# Editing a minibinder against a hydrogenase expression/formation protein

The target is a hydrogenase expression/formation protein from unclassified Rhodospirillales, or possibly one domain of it.

Target sequence: MFRMTASPLTPALQRLFNRPDIQQVSSENLDGFIARGDCILFFTGDAVRYPEIDDVAVIIPELMAAFNNRFKVGAINPDTERATAKRFQVGIRPSLVFLREGATLGVLPRVRDWAVYLDEIDALYNAAPQPVPELN

Starting minibinder: MTPEEERYRRIGERVVEEYVAAGLELSPDDEDFRNLPPGLMMQLFILKVEQGLIPEAIFERVVREER

This is the structural model for those sequences.
């Protein structure tokens, strides 16, 4: 069960955490989550103090779609976020940590341009994005 | 480009134009919005209205006029 006992979540973060395709990551499931496959950990911090965190929360589902869900995403539970950030040496929020088979491949701090996210994911995972479908 | 994508692009350009005309400074580069997929651009503008960073009146009027 997810508990909201640390930093308050903004509406955008609440929407992200409520998505069925986003894993809420706690101290209990962290090691199992990162152990296999390609995953991205999203370090949120305090989105009230740092509004750009919400931008990344909106961008993440679009990145997952652009890469046809070839990686999984874990959003770090606020009550364990600080401890998890220490483990991965994350000092800036927002940050994305890129992992393969439990090994850190890279860290991307702050909100970035769309093209930067596409280039970084391609470079780190050797995965070119698929064209985003045009809206009717 | 589809008609809906064309509409989204017009909305984005007008929101930025009216935001600047109102004397407000956009912190992100205006070029970033033009390079986004149109649906993502709209979601980010809706977010900025939610956050109070884009005046709701500007956004609602532009959306209405660009039907």

Every structure and binding outcome here is computed, with no experimental measurement behind it.

## E5P + E50N

Binder Glu5 has no steady target contact, while Glu50 forms a salt bridge with target Arg15. Of the two designs, the starting one is by far the better predicted binder and remains the incumbent, the best so far. The mutant cannot be placed reliably on the target. Losing the charge pair may hurt, as may proline in the first helix.

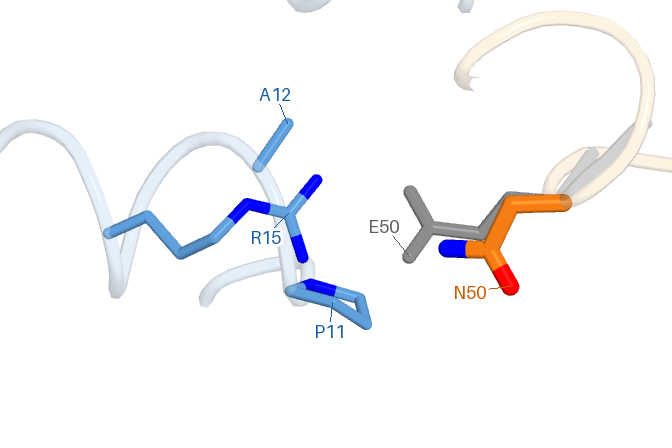
E50N overlaid on the earlier pose, with the old side chain gray, the new one orange and target Pro11, Ala12 and Arg15 blue. Each close-up shows one of several predicted models, with close polar atoms joined by dashes; the text follows the consensus of the predictions, so the two can differ.

## L40A

Leu40, in the binder's third helix, nestles against target Val58, Ile59, Glu62 and Trp114. The predicted consequence for complex formation is a large loss. No clear binding mode emerges, probably because alanine is too small to cover this mostly hydrophobic patch.

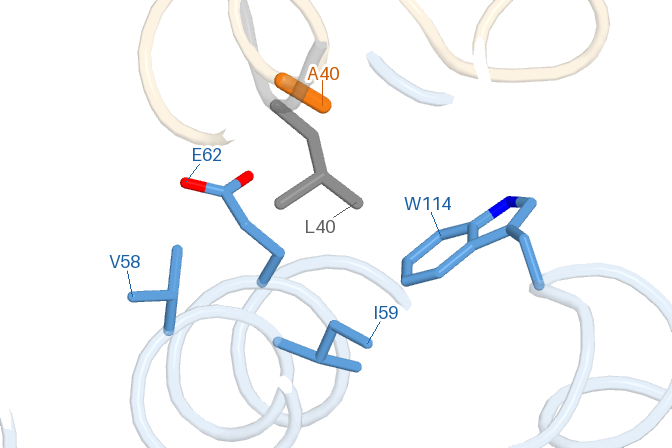
L40A overlaid near target Val58, Ile59, Glu62 and Trp114.

## Q43Y

One turn along, binder Gln43 hydrogen-bonds to target Glu62. With Q43Y, the modelled complex seems far more loosely bound. Its geometry is uncertain, but a rigid ring may fit poorly where a flexible amide sat.

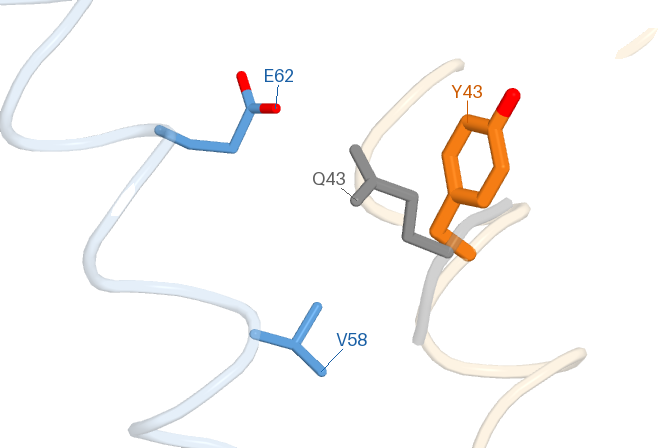
Q43Y overlaid near target Val58 and Glu62.

## E5R

This edit reverses the charge of binder Glu5, which has no regular target partner. Predicted affinity drops sharply. The mutant has no dependable placement, and the starting contacts do not explain why.

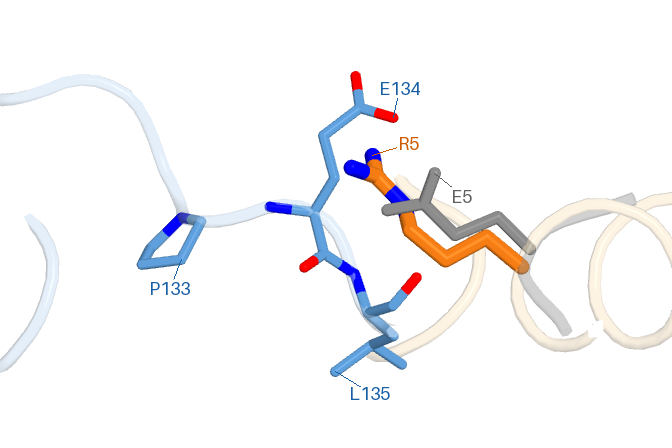
E5R overlaid near target Pro133, Glu134 and Leu135.

## E4L + L47V + E50H + Q51L

Binder Leu47 rests against target Asp54 and Asp55, binder Glu50 pairs with target Arg15, and binder Gln51 hydrogen-bonds to the target's Asp54 and Pro51 backbone. Binder Glu4 has no lasting contact. The prediction classes this mutant as strongly affinity-reducing, with its position unresolved. Leucine cannot replace glutamine's side-chain hydrogen bonds, though any of the edits could contribute.

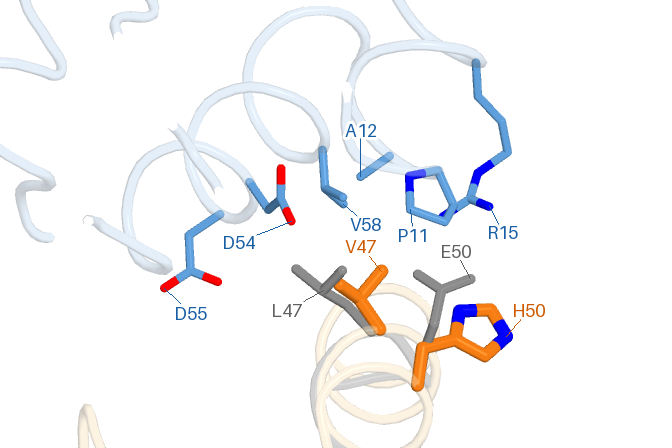
L47V and E50H overlaid near target Arg15, Asp54 and Asp55.

## E4Y + Q43R + L44I + L47I

Alongside the noncontacting Glu4, the binder changes at Gln43, bonded to target Glu62; Leu44, against target Asp55 and Val58; and Leu47, against target Asp54 and Asp55. The computed annotation is strongly affinity-reducing. No convincing complex forms. Arginine could in principle pair with glutamate, but its bulk, or the branching of the isoleucines, may spoil the helix's fit.

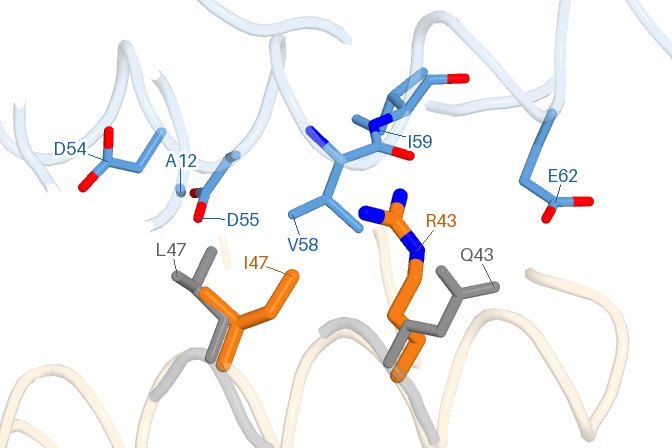
Q43R and L47I overlaid near target Asp54, Asp55, Val58 and Glu62.

## P37Y

Binder Pro37, in the loop before the third helix, lies against target Trp114. Between incumbent and mutant, the prediction heavily favors the incumbent. The mutant lacks a clear docking position, which suggests that proline's compact ring or backbone constraint matters.

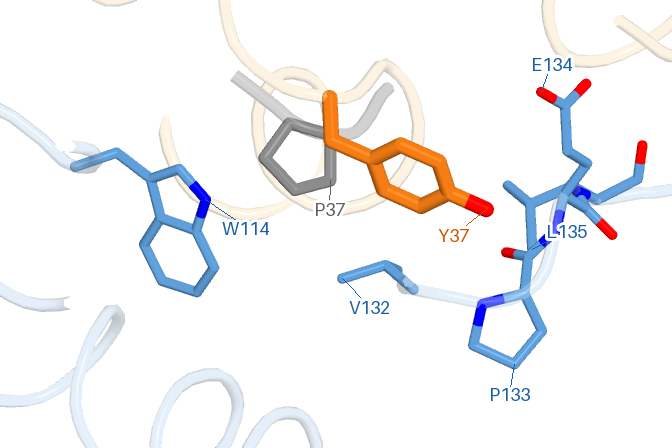
P37Y overlaid near target Trp114 and Val132 through Leu135.

## G12A + G39E + Q43S + L47A

Neither binder glycine touches the target steadily, whereas Gln43 reaches target Glu62 and Leu47 covers target Asp54 and Asp55. For complex formation, the computed result is a large loss. The binding geometry becomes unclear. Shorter side chains may leave gaps at the interface, although replacing the glycines could also matter.

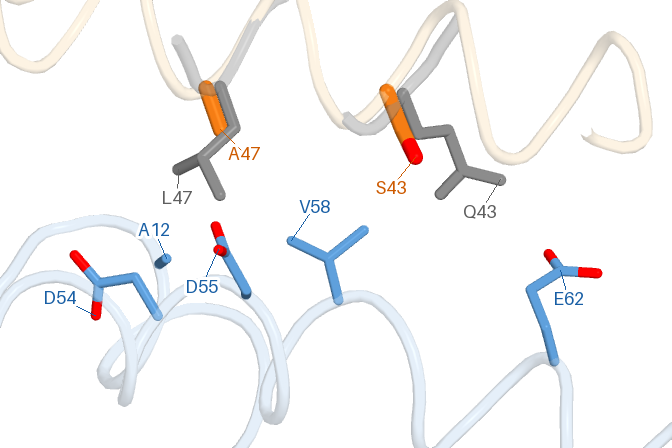
L47A and Q43S overlaid near target Asp54, Asp55, Val58 and Glu62.

## E5N + N35G + L40V + Q43H

On the binder, Glu5 lacks a steady partner, Asn35 grazes target Trp114, Leu40 fills the hydrophobic patch and Gln43 bonds to target Glu62. The modelled complex seems much looser with these edits. Its contacts cannot be trusted, but valine, like alanine, may be too short at position 40.

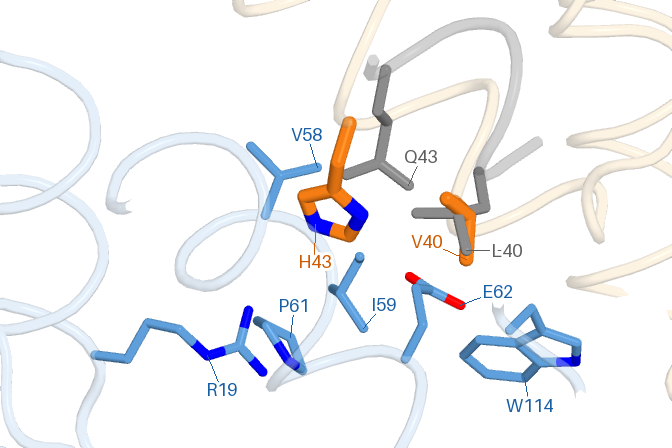
L40V and Q43H with target Val58, Ile59, Glu62 and Trp114.

## L40I + E50R

These edits reshape binder Leu40 on the hydrophobic patch and reverse the charge of binder Glu50, the partner of target Arg15. Predicted affinity falls steeply. No reliable arrangement appears. Repulsion between arginines is plausible, so the cost of isoleucine alone is unknown.

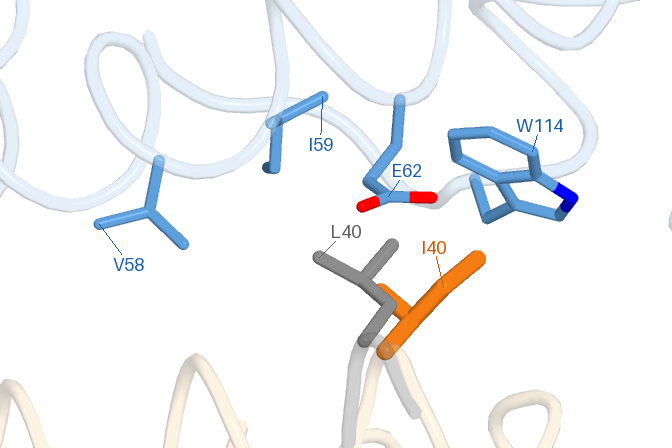
L40I overlaid near target Val58, Ile59, Glu62 and Trp114.

## N35F + L36F + P37F + L47N

Binder Leu36 and Pro37 lean on target Trp114, which binder Asn35 only brushes, and binder Leu47 meets target Asp54 and Asp55. This mutant's predicted class is strongly affinity-reducing. It finds no well-defined position, perhaps because the phenylalanines crowd the loop region.

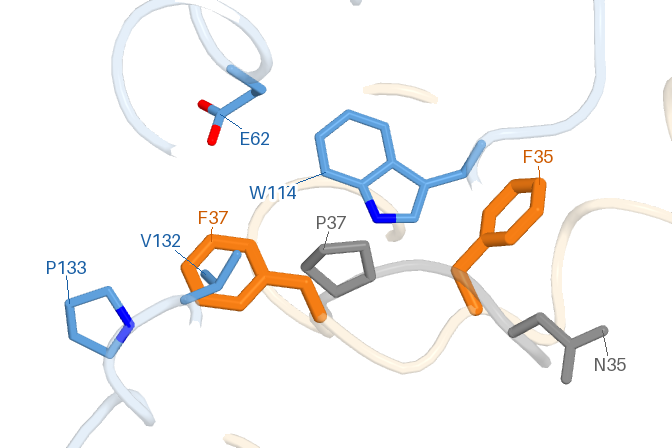
P37F and N35F overlaid near target Glu62, Trp114, Val132 and Pro133.

## E5R + Y8D + D30Q + L47N

Binder Glu5, Tyr8 and Asp30 make no steady target contacts, while Leu47 holds a nonpolar side chain against target Asp54 and Asp55. The computed annotation is affinity-enhancing, and the mutant becomes the incumbent with all four edits.

Binder Gln30 now hydrogen-bonds to the backbone of target Arg112 and Trp114 and rests against target Asp113. Binder Asn47 touches target Asp54 and hydrogen-bonds to its backbone and to target Asp55. Binder Gln51 settles against target Pro51, while binder Gln43 loses its bond to target Glu62. The binder's Arg5 and Asp8 have no steady partners.

Neutral amides plausibly suit these acidic surroundings by donating hydrogen bonds without charge repulsion. Still, no single edit can take the credit. E5R fared badly alone, as did L47N alongside the phenylalanines, so context appears to matter.

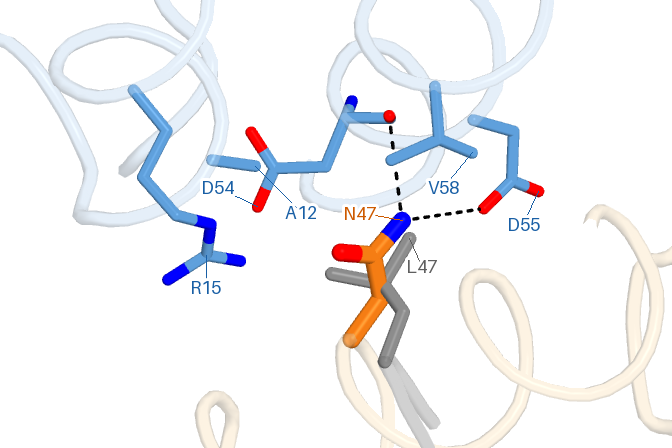
L47N with target Ala12, Arg15, Asp54, Asp55 and Val58.

## R5N + L40Y

The incumbent's Arg5 has no consistent contact, and its Leu40 still meets target Val58, Ile59, Glu62 and Trp114. Of the two designs, the incumbent is predicted to bind far better. The mutant's placement is doubtful. Tyrosine may overfill a site that seems to prefer leucine's shape, though R5N could share the blame.

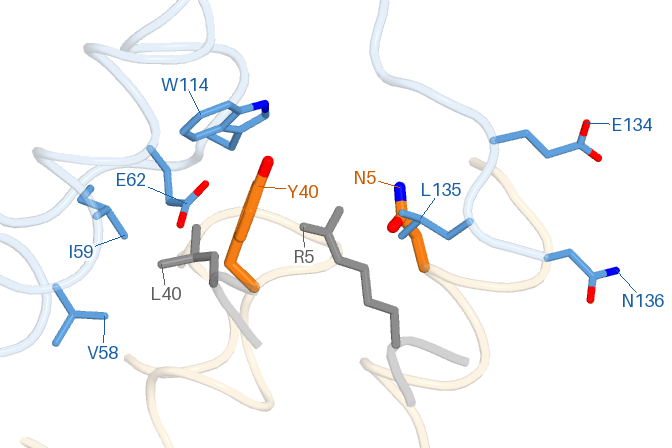
L40Y and R5N with target Val58, Ile59, Glu62, Trp114 and Glu134.

## Y19M

Tyr19, in the binder's first helix, does not steadily touch the target. The predicted effect on complex formation is a gain, so Y19M joins the incumbent. Methionine makes no steady contact either, and the interface offers no explanation. A change in the binder's own packing is one possibility.

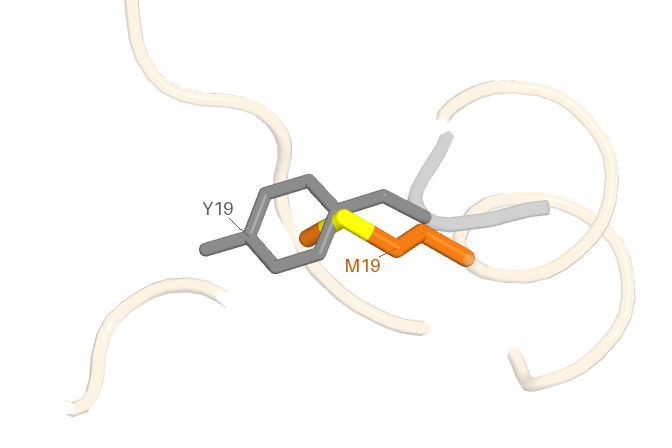
Y19M, with the earlier binder overlaid on the mutant's pose and no target residue near enough to draw.

## N47A + Q51H

Binder Asn47 hydrogen-bonds to the target's Asp55 and Asp54 backbone, and binder Gln51 to the target's Asp54 and Pro51 backbone. With both replaced, the modelled complex seems far less tightly bound. No trustworthy contacts remain, possibly because the amides help hold this end of the helix in place.

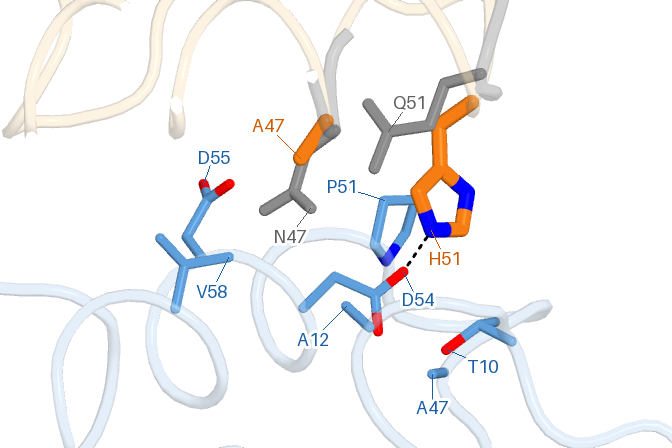
Q51H and N47A with target Pro51, Asp54, Asp55 and Val58.

## M1Y + R9H + L44K + E50Y

On the binder, Met1 touches target Glu134, Arg9 has no steady partner, Leu44 meets target Asp55 and Val58, and Glu50 touches target Pro11 while pairing with target Arg15. Predicted affinity goes down substantially, leaving no clear binding mode. Likely costs include losing the salt bridge and putting a charge against valine, but neither is isolated.

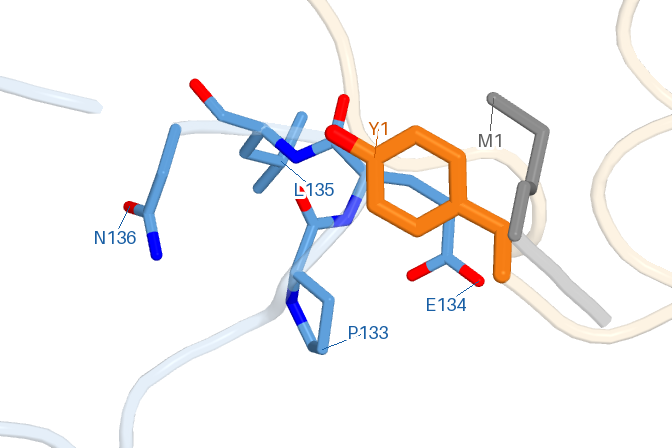
M1Y overlaid near target Pro133 through Asn136.

## D29I + E31K

In the binder's second helix, Asp29 sits near the similarly charged target Asp55, while binder Glu31 has no steady contact. The prediction classifies the mutant as affinity-enhancing, and both edits pass into the incumbent.

Binder Ile29 lies against target Asp55 and Val111, while binder Lys31 stays without a partner. Binder Leu44 gains contact with target Ile59. Binder Asn47 trades its contacts with target Asp54 for target Val58, which binder Gln43 releases. Binder Asp32 comes near target Asp113, another like charge. Relieving repulsion at position 29 and adding nonpolar contact probably help, and E31K may contribute by making the binder less negative.

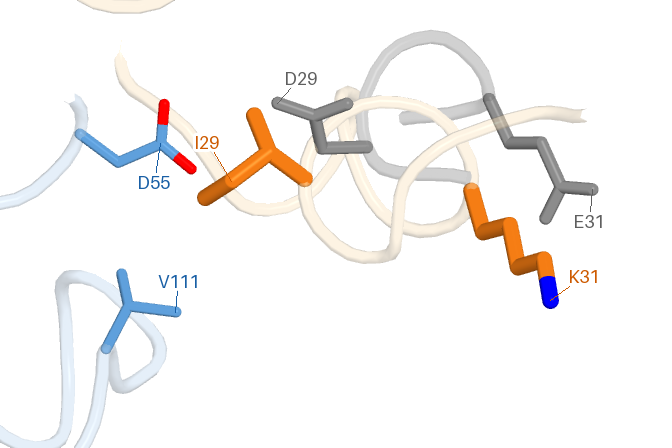
D29I and E31K with target Asp55 and Val111.

## T2N + P37W

Binder Thr2 rests on target Leu135, and binder Pro37 on target Trp114. The predicted annotation is strongly affinity-reducing. The complex is poorly defined, as with tyrosine or phenylalanine at position 37. Large rings seem unsuitable there, although T2N may also play a part.

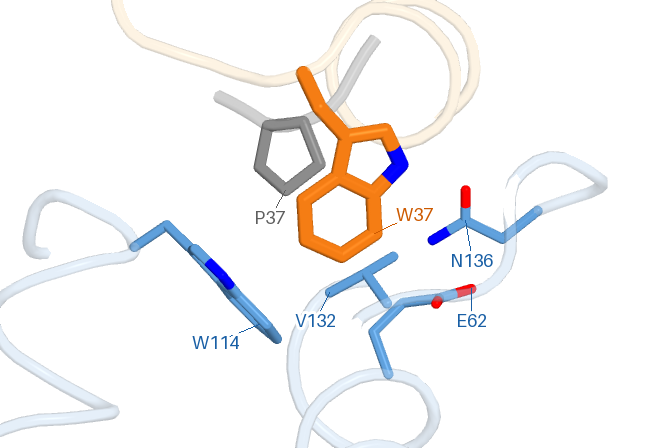
P37W with target Glu62, Trp114, Val132 and Asn136.

## E25R + Q51H

Binder Glu25 sits in a loop without steady target contact, and binder Gln51 hydrogen-bonds to the target's Asp54 and Pro51 backbone. Of the two designs, the incumbent is the better predicted binder by a wide margin.

Binder His51 keeps a bond to target Asp54 and touches target Pro51, but the backbone bond is gone. Binder Asn47 shifts back from target Val58 to Asp54, binder Gln43 regains target Val58, and binder Arg25 finds no partner. The missing backbone bond is a plausible cause, since both Q51H mutants fare badly, but neither tests that edit alone.

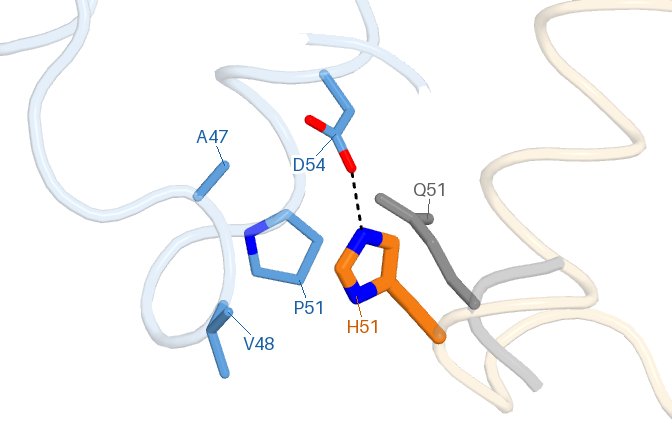
Q51H with target Ala47, Val48, Pro51 and Asp54.

## What this target wants

The best design carries E5R + Y8D + Y19M + D29I + D30Q + E31K + L47N. It is predicted to bind far better than the start, with a confidently modelled interface.

Final sequence: MTPERERDRRIGERVVEEMVAAGLELSPIQKDFRNLPPGLMMQLFINKVEQGLIPEAIFERVVREER

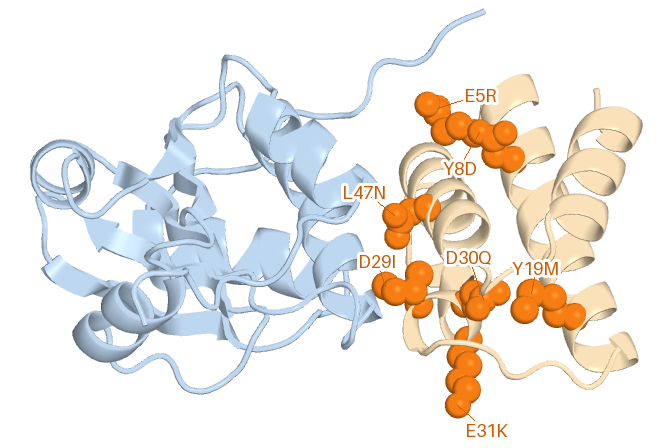
The whole final complex, with the target pale blue, the binder pale orange and side chains that differ from the start as orange spheres.

The predictions favor a closely fitted hydrophobic center. Binder Leu40 covers target Val58, Ile59, Glu62 and Trp114, with binder Leu44 beside it and binder Pro37 against the tryptophan. Single edits support keeping the binder's Pro37 and Leu40, along with Gln43, which bonds to target Glu62 in the final model.

Around that center, they favor amides and complementary charges, though this evidence comes from combined edits and modelled contacts. Binder Gln51 bonds to the target's Asp54 and Pro51 backbone, and binder Asn47 ends up against target Val58. Binder Glu50, Lys48 and Arg5 form salt bridges with target Arg15, Asp55 and Glu134, respectively. A less acidic second helix, with binder Ile29 against target Asp55 and Val111, is also favored, as is binder Met19 away from the interface.

The predictions argue against aromatic rings at binder positions 37 and 43, smaller or bulkier replacements for Leu40, and giving up the charge of Glu50 or the amide of Gln51.